Substitutions in a minibinder against a bacterial four helix bundle protein

The target was a bacterial four helix bundle protein with this sequence: MGVQEKAKAFGIQTAKYYLQLKEKKYFDIASQFFRSGTSIGANLAEAQRAPSKKDFIHKLTLALKEAEETRYWLDILQEGFGEEVEDLRASCEELIKILVIIIKNTKKNISP

The starting binder had this sequence: SMTDAEEAKALYKSMKKLAKEIEDLMRKGADPKRILELKKEASPKLEKVLAISAKRASDDEFPDETSDEDGYFIFFLEALLSQPV

Modelled complex:
């Protein structure tokens, strides 16, 4: 499974968990979590169509920001609401680690 | 023993060779069964290098400036493997 497929799978898990959070009436945090968690894959899809390597890196950086925000919401859900989010958080952390490496590798290979 | 960095480097080399062969065959309109075999060989290597990448990030192990690893290639390969034959 490649990076975009991993991010899409995470976005699907995000959307399914979002519905559960709404049933618990955690509306505001559910909305924030949904937006950031589904934006990861959306930014990677845009990166695929980037007109330059520089724009590609920009879209990856946006995806990383969204993944870091999503991890923050998952931490709040776990620590503040007692939610069992271990699997989601592990998937989010994997994406963060992959994106960090890919961005650093890609920046290294761009001529100044 | 082989480090994560050495394994990632070997995987990149293998994947680049496979990608080149896939591209050449697709350009020629060649045997779609051979292209599918090459994609089947490349897919687990892509998955493994991503797993290694996540592990290296957890260990604060990042490629140095002499590494020929290219994250842009990872996206290119994923797109190539997803294309219909």

All structures and binding effects described here were computed, and experiments would be needed to confirm them.

The first trial made Glu69Val in a binder loop, where the glutamate's backbone had hydrogen-bonded to target Lys108 and Asn109. Predicted affinity decreased. The variant could not be placed reliably on the target, leaving the cause uncertain, though the branched valine may have suited that loop conformation poorly.

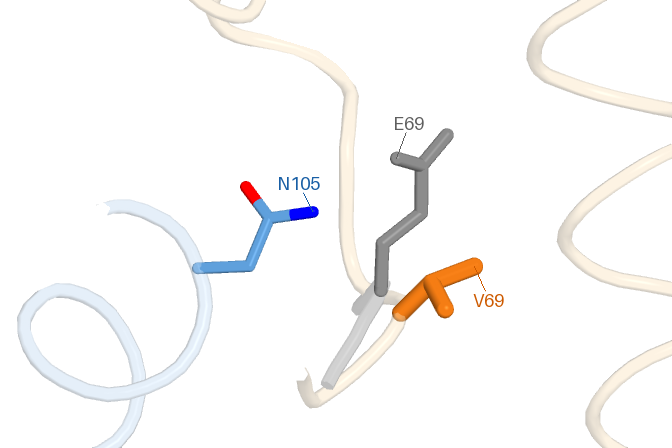
Glu69Val is shown near target Asn105, with the old side chain gray, the new one orange and target residues blue. Each close-up shows one of several predicted models, with close polar atoms joined by dashes; some don't hold up in repeat predictions, and the text doesn't count them.

Trial 2 tested Glu78Asp in the binder's fourth helix. Glu78 had lain against target Gly2, Val3 and Gln4 and hydrogen-bonded to the backbone of Val3, Gln4 and Glu5, despite Glu5's like charge. The variant came out behind the starting design in the prediction. No dependable arrangement emerged, but aspartate, one carbon shorter, may have struggled to reach that backbone.

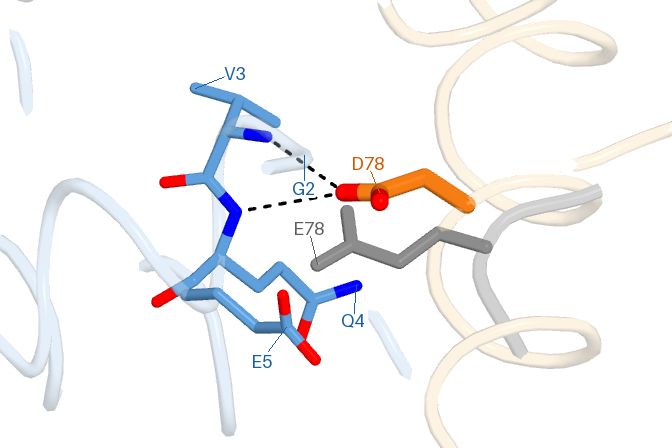
Glu78Asp is shown with target Gly2, Val3, Gln4 and Glu5.

Trial 3 made Ser53Tyr in the binder's second helix, where serine had touched target Ile101. Predicted affinity increased greatly, and this became the running best. Tyrosine also rested on Ile101, probably covering more of its nonpolar surface. Binder Ala54 gained contact with target Ile98, while binder Ser58 and Phe62 left target Lys97 and Val100, respectively.

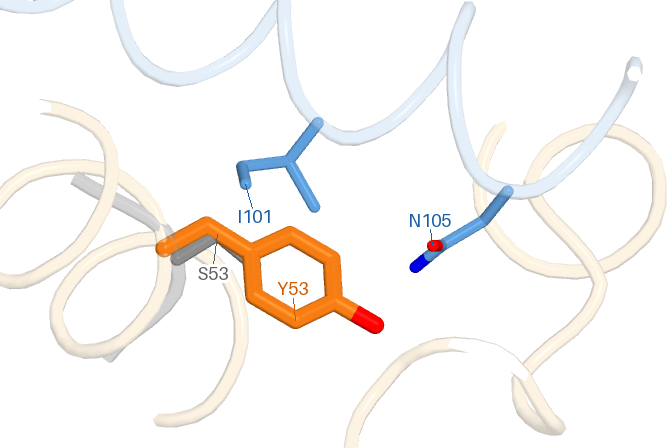
Ser53Tyr is shown with target Ile101 and Asn105.

Trial 4, Ala54Glu, changed the neighboring alanine that now touched target Ile98. The variant was expected to be a much weaker binder. Its position on the target was unresolved; a plausible cause was the cost of pressing a larger, charged group against a hydrophobic side chain.

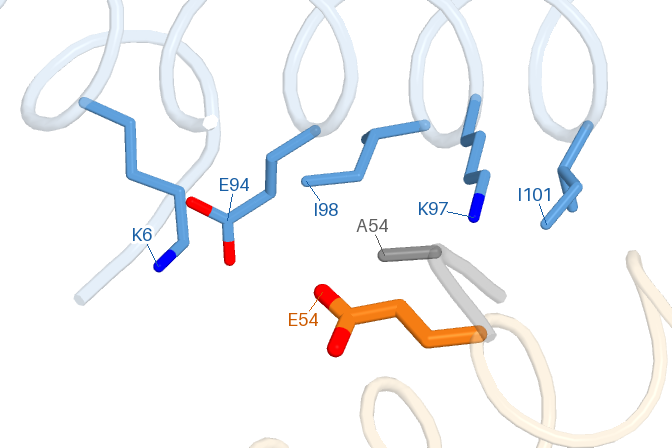
Ala54Glu is shown with target Lys6, Glu94, Lys97, Ile98 and Ile101.

Trial 5 introduced Gly71Phe in the binder's fourth helix, where glycine had just grazed target Ile102, Asn105 and Thr106. The substitution was predicted to destabilize the complex severely. No trustworthy structure resulted. Glycine lets helices approach closely, so there may have been no room for a ring.

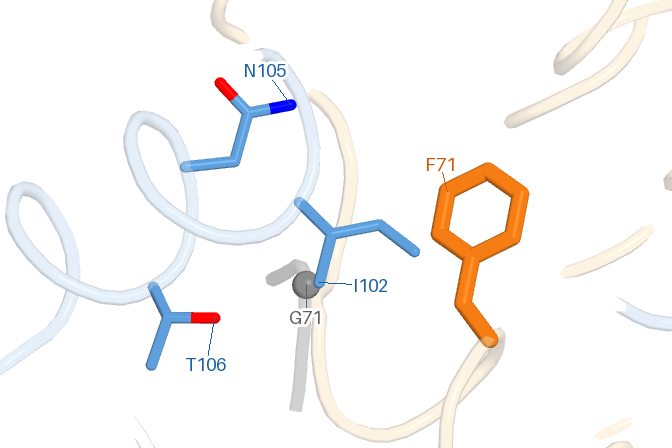
Gly71Phe is laid onto the earlier design's pose beside target Ile102, Asn105 and Thr106.

Trial 6 tried Gly71His at the same lightly touching position. This variant was far inferior by the score. It too lacked a reliable placement, and the similar result with a more polar ring suggested that bulk was the difficulty.

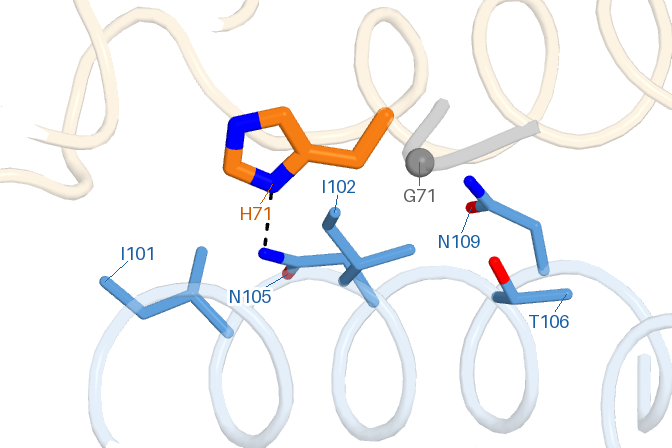
Gly71His is shown with target Ile101, Ile102, Asn105, Thr106 and Asn109.

Trial 7 made Pro63Ile in the binder's third helix, where proline had no consistent target contact in the running best. The variant came out far ahead in the prediction and was carried forward. Ile63 lay against target Ile101 and Lys104; elsewhere, binder Glu78 regained contact with target Val3, and binder Ala54 left target Ile98. Isoleucine probably extended the hydrophobic cover around Ile101, and replacing proline, which lacks a backbone amide hydrogen, may also have steadied the helix.

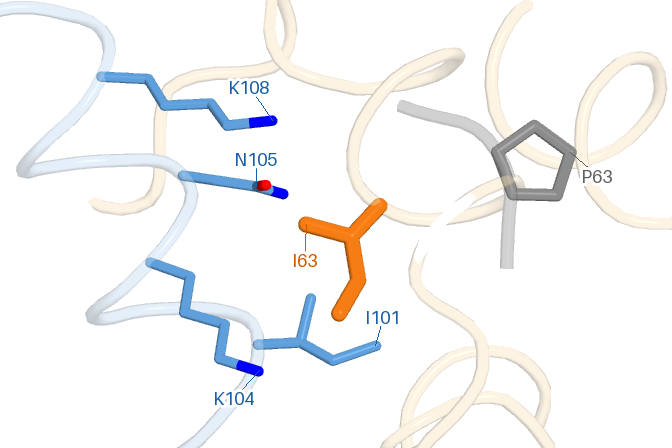
Pro63Ile is shown with target Ile101, Lys104, Asn105 and Lys108, with the old binder laid onto the new pose.

Trial 8 repeated Glu69Val, now in a design where Glu69 only brushed target Asn105. Predicted affinity stayed about the same, and the substitution was not kept. Valine lightly touched target Asn105 and Asn109, while contacts elsewhere were both gained and lost. Position 69 no longer made its earlier backbone hydrogen bonds, which may explain why the same substitution was now tolerated.

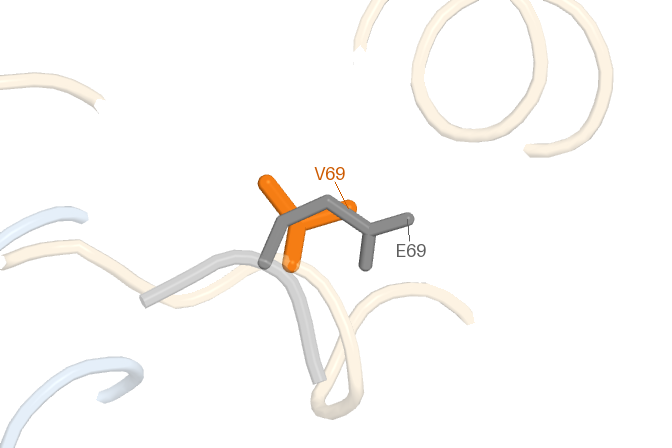
Glu69Val is shown with no target residue close enough to draw.

Trial 9 tested Ser67Ala in the same loop. Serine had touched target Lys108 and hydrogen-bonded through its own backbone to target Asn109. The designs were about level by the score, so serine stayed. Alanine lost the Lys108 contact but kept the backbone bond, suggesting that the hydroxyl contributed little.

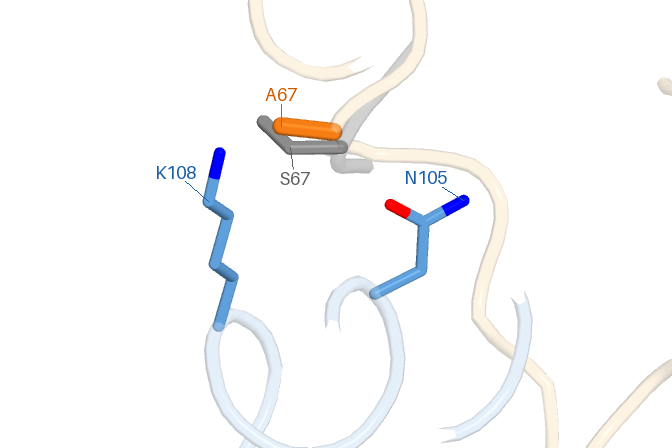
Ser67Ala is shown with target Asn105 and Lys108.

Trial 10 made Leu50Gln in the binder's second helix, where leucine had nestled among target Gly2, Val3, Lys6 and Ile98. Predicted affinity decreased sharply. Glutamine kept those contacts except Lys6 and added a hydrogen bond to the Val3 backbone, while binder Tyr53 and Phe75 left target Ile102. The new bond apparently could not repay the cost of putting a polar amide in a largely nonpolar site.

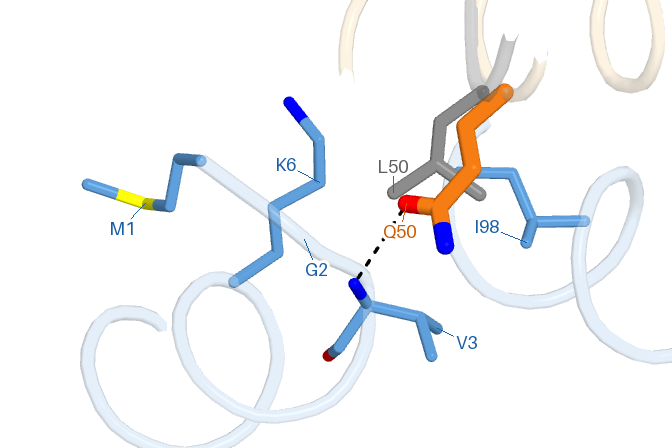
Leu50Gln is shown with target Met1, Gly2, Val3, Lys6 and Ile98.

Trial 11 returned to Glu78Asp, with the glutamate still bonded to the backbone of target Val3, Gln4 and Glu5. The result was expected to be a weaker binder than the running best. Aspartate touched target Gly2 and kept only the Gln4 hydrogen bond. Because the charge was unchanged, shorter reach was the likely explanation.

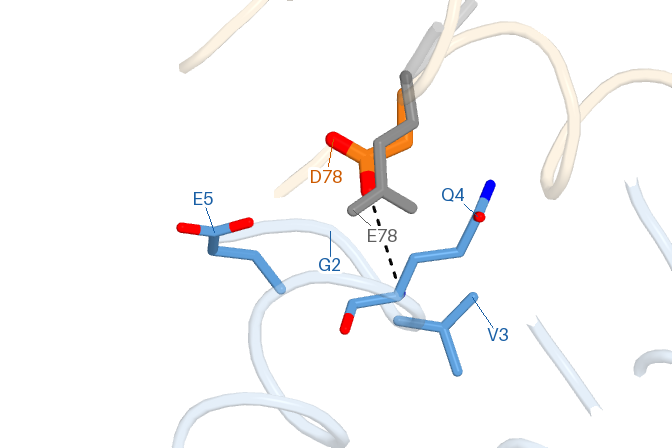
Glu78Asp is shown beside target Gly2, Val3, Gln4 and Glu5.

Trial 12, Asp70Leu, replaced a binder loop residue that had formed a salt bridge with target Lys53 and touched target Asn109. The variant fell far behind in the prediction. Leucine merely skimmed target Asn105, and nearby contacts rearranged, with binder Asp64 losing its salt bridge to target Lys108 and binder Ser67 its bond to target Asn109. The charge pair with Lys53 had probably anchored the whole loop.

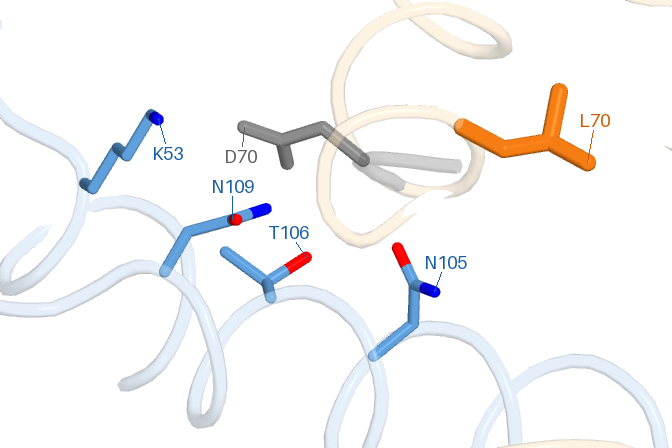
Asp70Leu is shown with target Lys53, Asn105, Thr106 and Asn109.

Trial 13 made Phe75Ile in the binder's fourth helix, where the ring had contacted target Val3, Gln4, Leu44, Phe56, Leu60 and Ile102. Predicted affinity was essentially unchanged, and phenylalanine was retained. Isoleucine reached only target Gln48 and Phe56, but binder Ala79 also met Gln48, and the backbone of binder Thr66 bonded to target Asn105. These gains may have compensated for the smaller hydrophobic side chain.

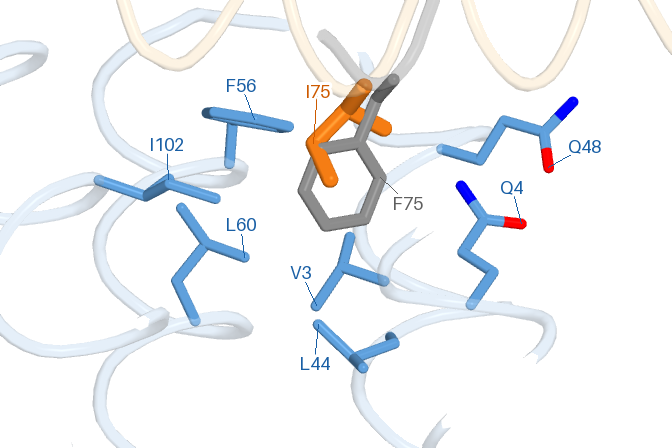
Phe75Ile is shown with target Val3, Gln4, Leu44, Gln48, Phe56, Leu60 and Ile102.

Trial 14 tested Asp64Lys in the binder's third helix, where aspartate had formed a salt bridge with target Lys108. The prediction was roughly a tie, leaving the running best in place. Lysine scarcely met Lys108, while the backbone of binder Thr66 bonded to target Asn105. The salt bridge seemed either to be worth little or to be easily offset.

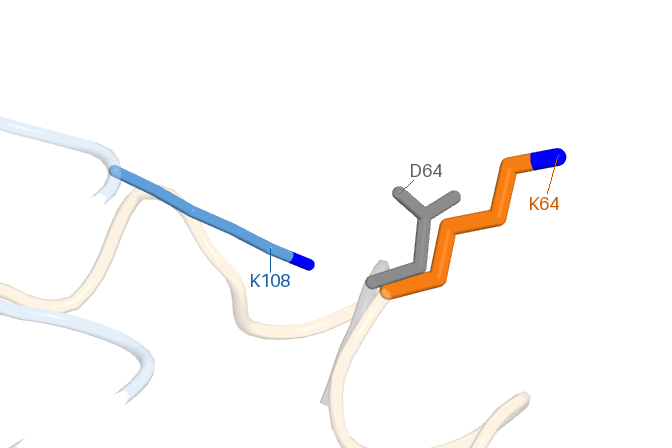
Asp64Lys is shown with target Lys108.

Trial 15 made Glu78Phe, replacing the glutamate that held the target backbone from Val3 to Glu5. A large destabilization of the complex was predicted. No convincing bound structure was obtained, but a phenyl ring cannot make the carboxylate's hydrogen bonds, and their loss was a likely cause.

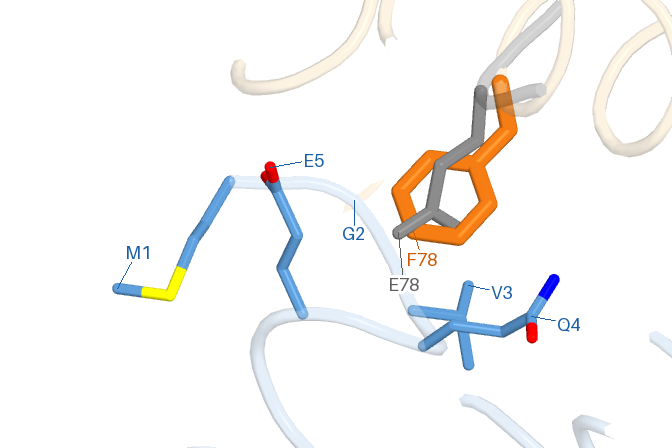
Glu78Phe is laid onto the earlier design's pose beside target Met1 through Glu5.

Trial 16 introduced Glu47Trp in the binder's second helix, where glutamate had hydrogen-bonded to the backbone of target Met1. By the score, the variant was greatly inferior. Tryptophan leaned on Met1 without that bond, and binder Leu46 left target Gly2. Nonpolar contact was apparently a poor replacement for a polar partner at the target's amino terminus.

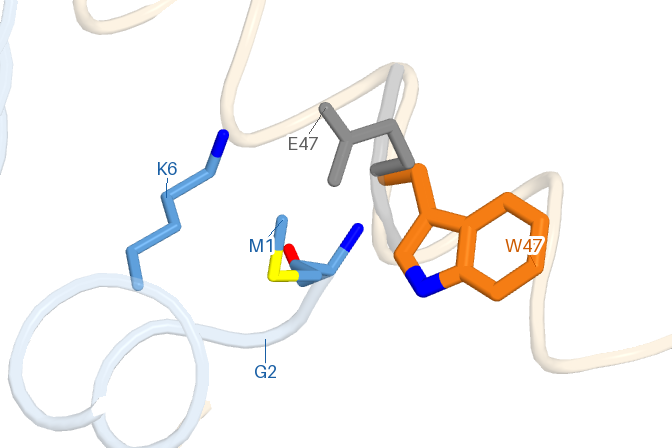
Glu47Trp is shown with target Met1, Gly2 and Lys6.

Trial 17 tested Phe75His, changing the ring that sat in the target patch containing Leu44, Phe56, Leu60 and Ile102. Predicted affinity decreased. Histidine touched target Gln48 and Phe56 and hydrogen-bonded to the Gln48 backbone, while binder Ile63 left target Ile101. Since isoleucine had been tolerated with the same neighbors, histidine's polarity was a likelier cause than its size.

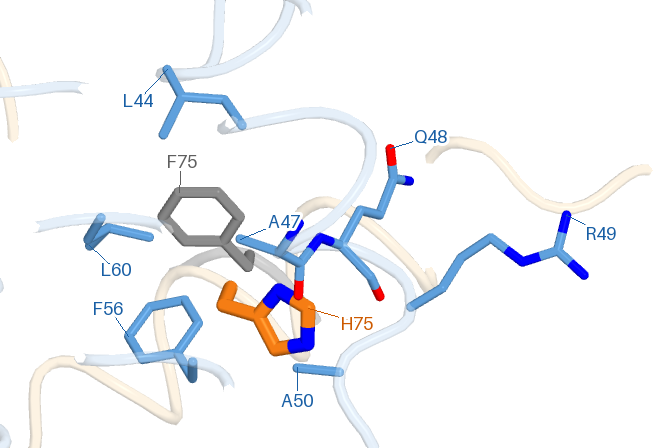
Phe75His is shown with target residues including Leu44, Gln48, Phe56 and Leu60.

Trial 18 made Ala8Val in the binder's first helix, where alanine had no lasting contact with the target. The variant was expected to be a stronger binder and became the running best. Valine made no steady contact either, and binder Leu46, Phe62 and Asp64 lost interactions with target Gly2, Ile101 and Lys108, respectively. The contacts did not explain the gain.

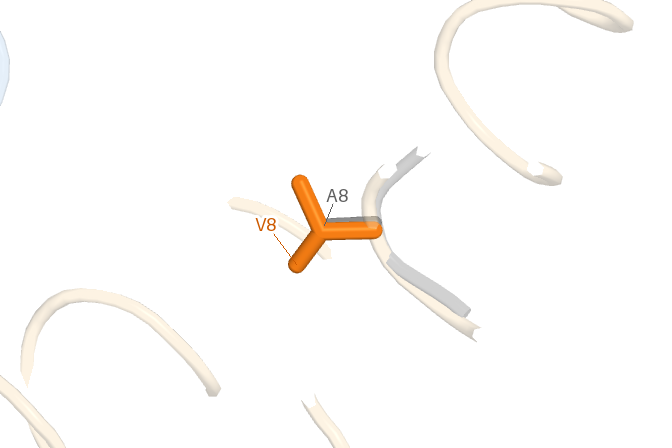
Ala8Val is shown with no target residue close enough to draw.

Trial 19 tested Gly71Leu, with the glycine still lying lightly against target Ile102, Asn105 and Thr106. It came out far behind in the prediction. The binder had no well-defined placement, as with both rings tried there, which again suggested a lack of space.

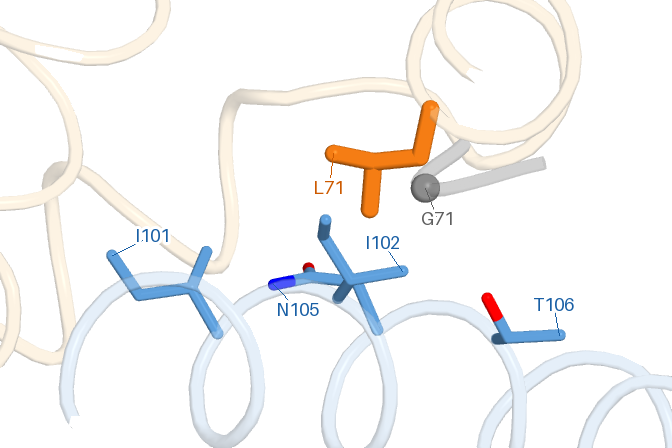
Gly71Leu is shown with target Ile101, Ile102, Asn105 and Thr106.

The best design overall carried Ala8Val, Ser53Tyr and Pro63Ile. Its interface was modelled with confidence, and its predicted affinity was far above that of the start. Its sequence was: SMTDAEEVKALYKSMKKLAKEIEDLMRKGADPKRILELKKEASPKLEKVLAIYAKRASDDEFIDETSDEDGYFIFFLEALLSQPV

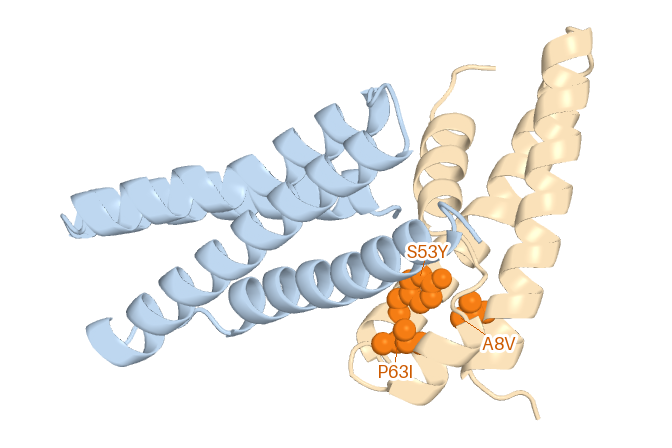
The whole final complex is shown with the target pale blue, the binder pale orange and the side chains from Ala8Val, Ser53Tyr and Pro63Ile as orange spheres.

The predictions favored a binder that covered the target's hydrophobic residues with nonpolar or aromatic side chains: Leu50 against target Val3 and Ile98, Tyr53 and Ile63 around target Ile101, and phenylalanine or isoleucine at position 75 against target Phe56. Binder Tyr72 and Ile74 also lay against target Phe56 and Ile102, respectively, but were never varied. Away from the interface, valine was preferred to alanine at binder position 8.

Among polar contacts, the predictions favored binder Glu47 and Glu78 reaching the backbone of the target's first residues, and binder Asp70 pairing with target Lys53. Binder positions 64, 67 and, in the later design, 69 tolerated the substitutions tried. The predictions weighed against bulk in place of binder Gly71, glutamate at 54, polar side chains at 50 or 75, a shorter acid at 78, and hydrophobic replacements for the acids at 47, 70 and 78.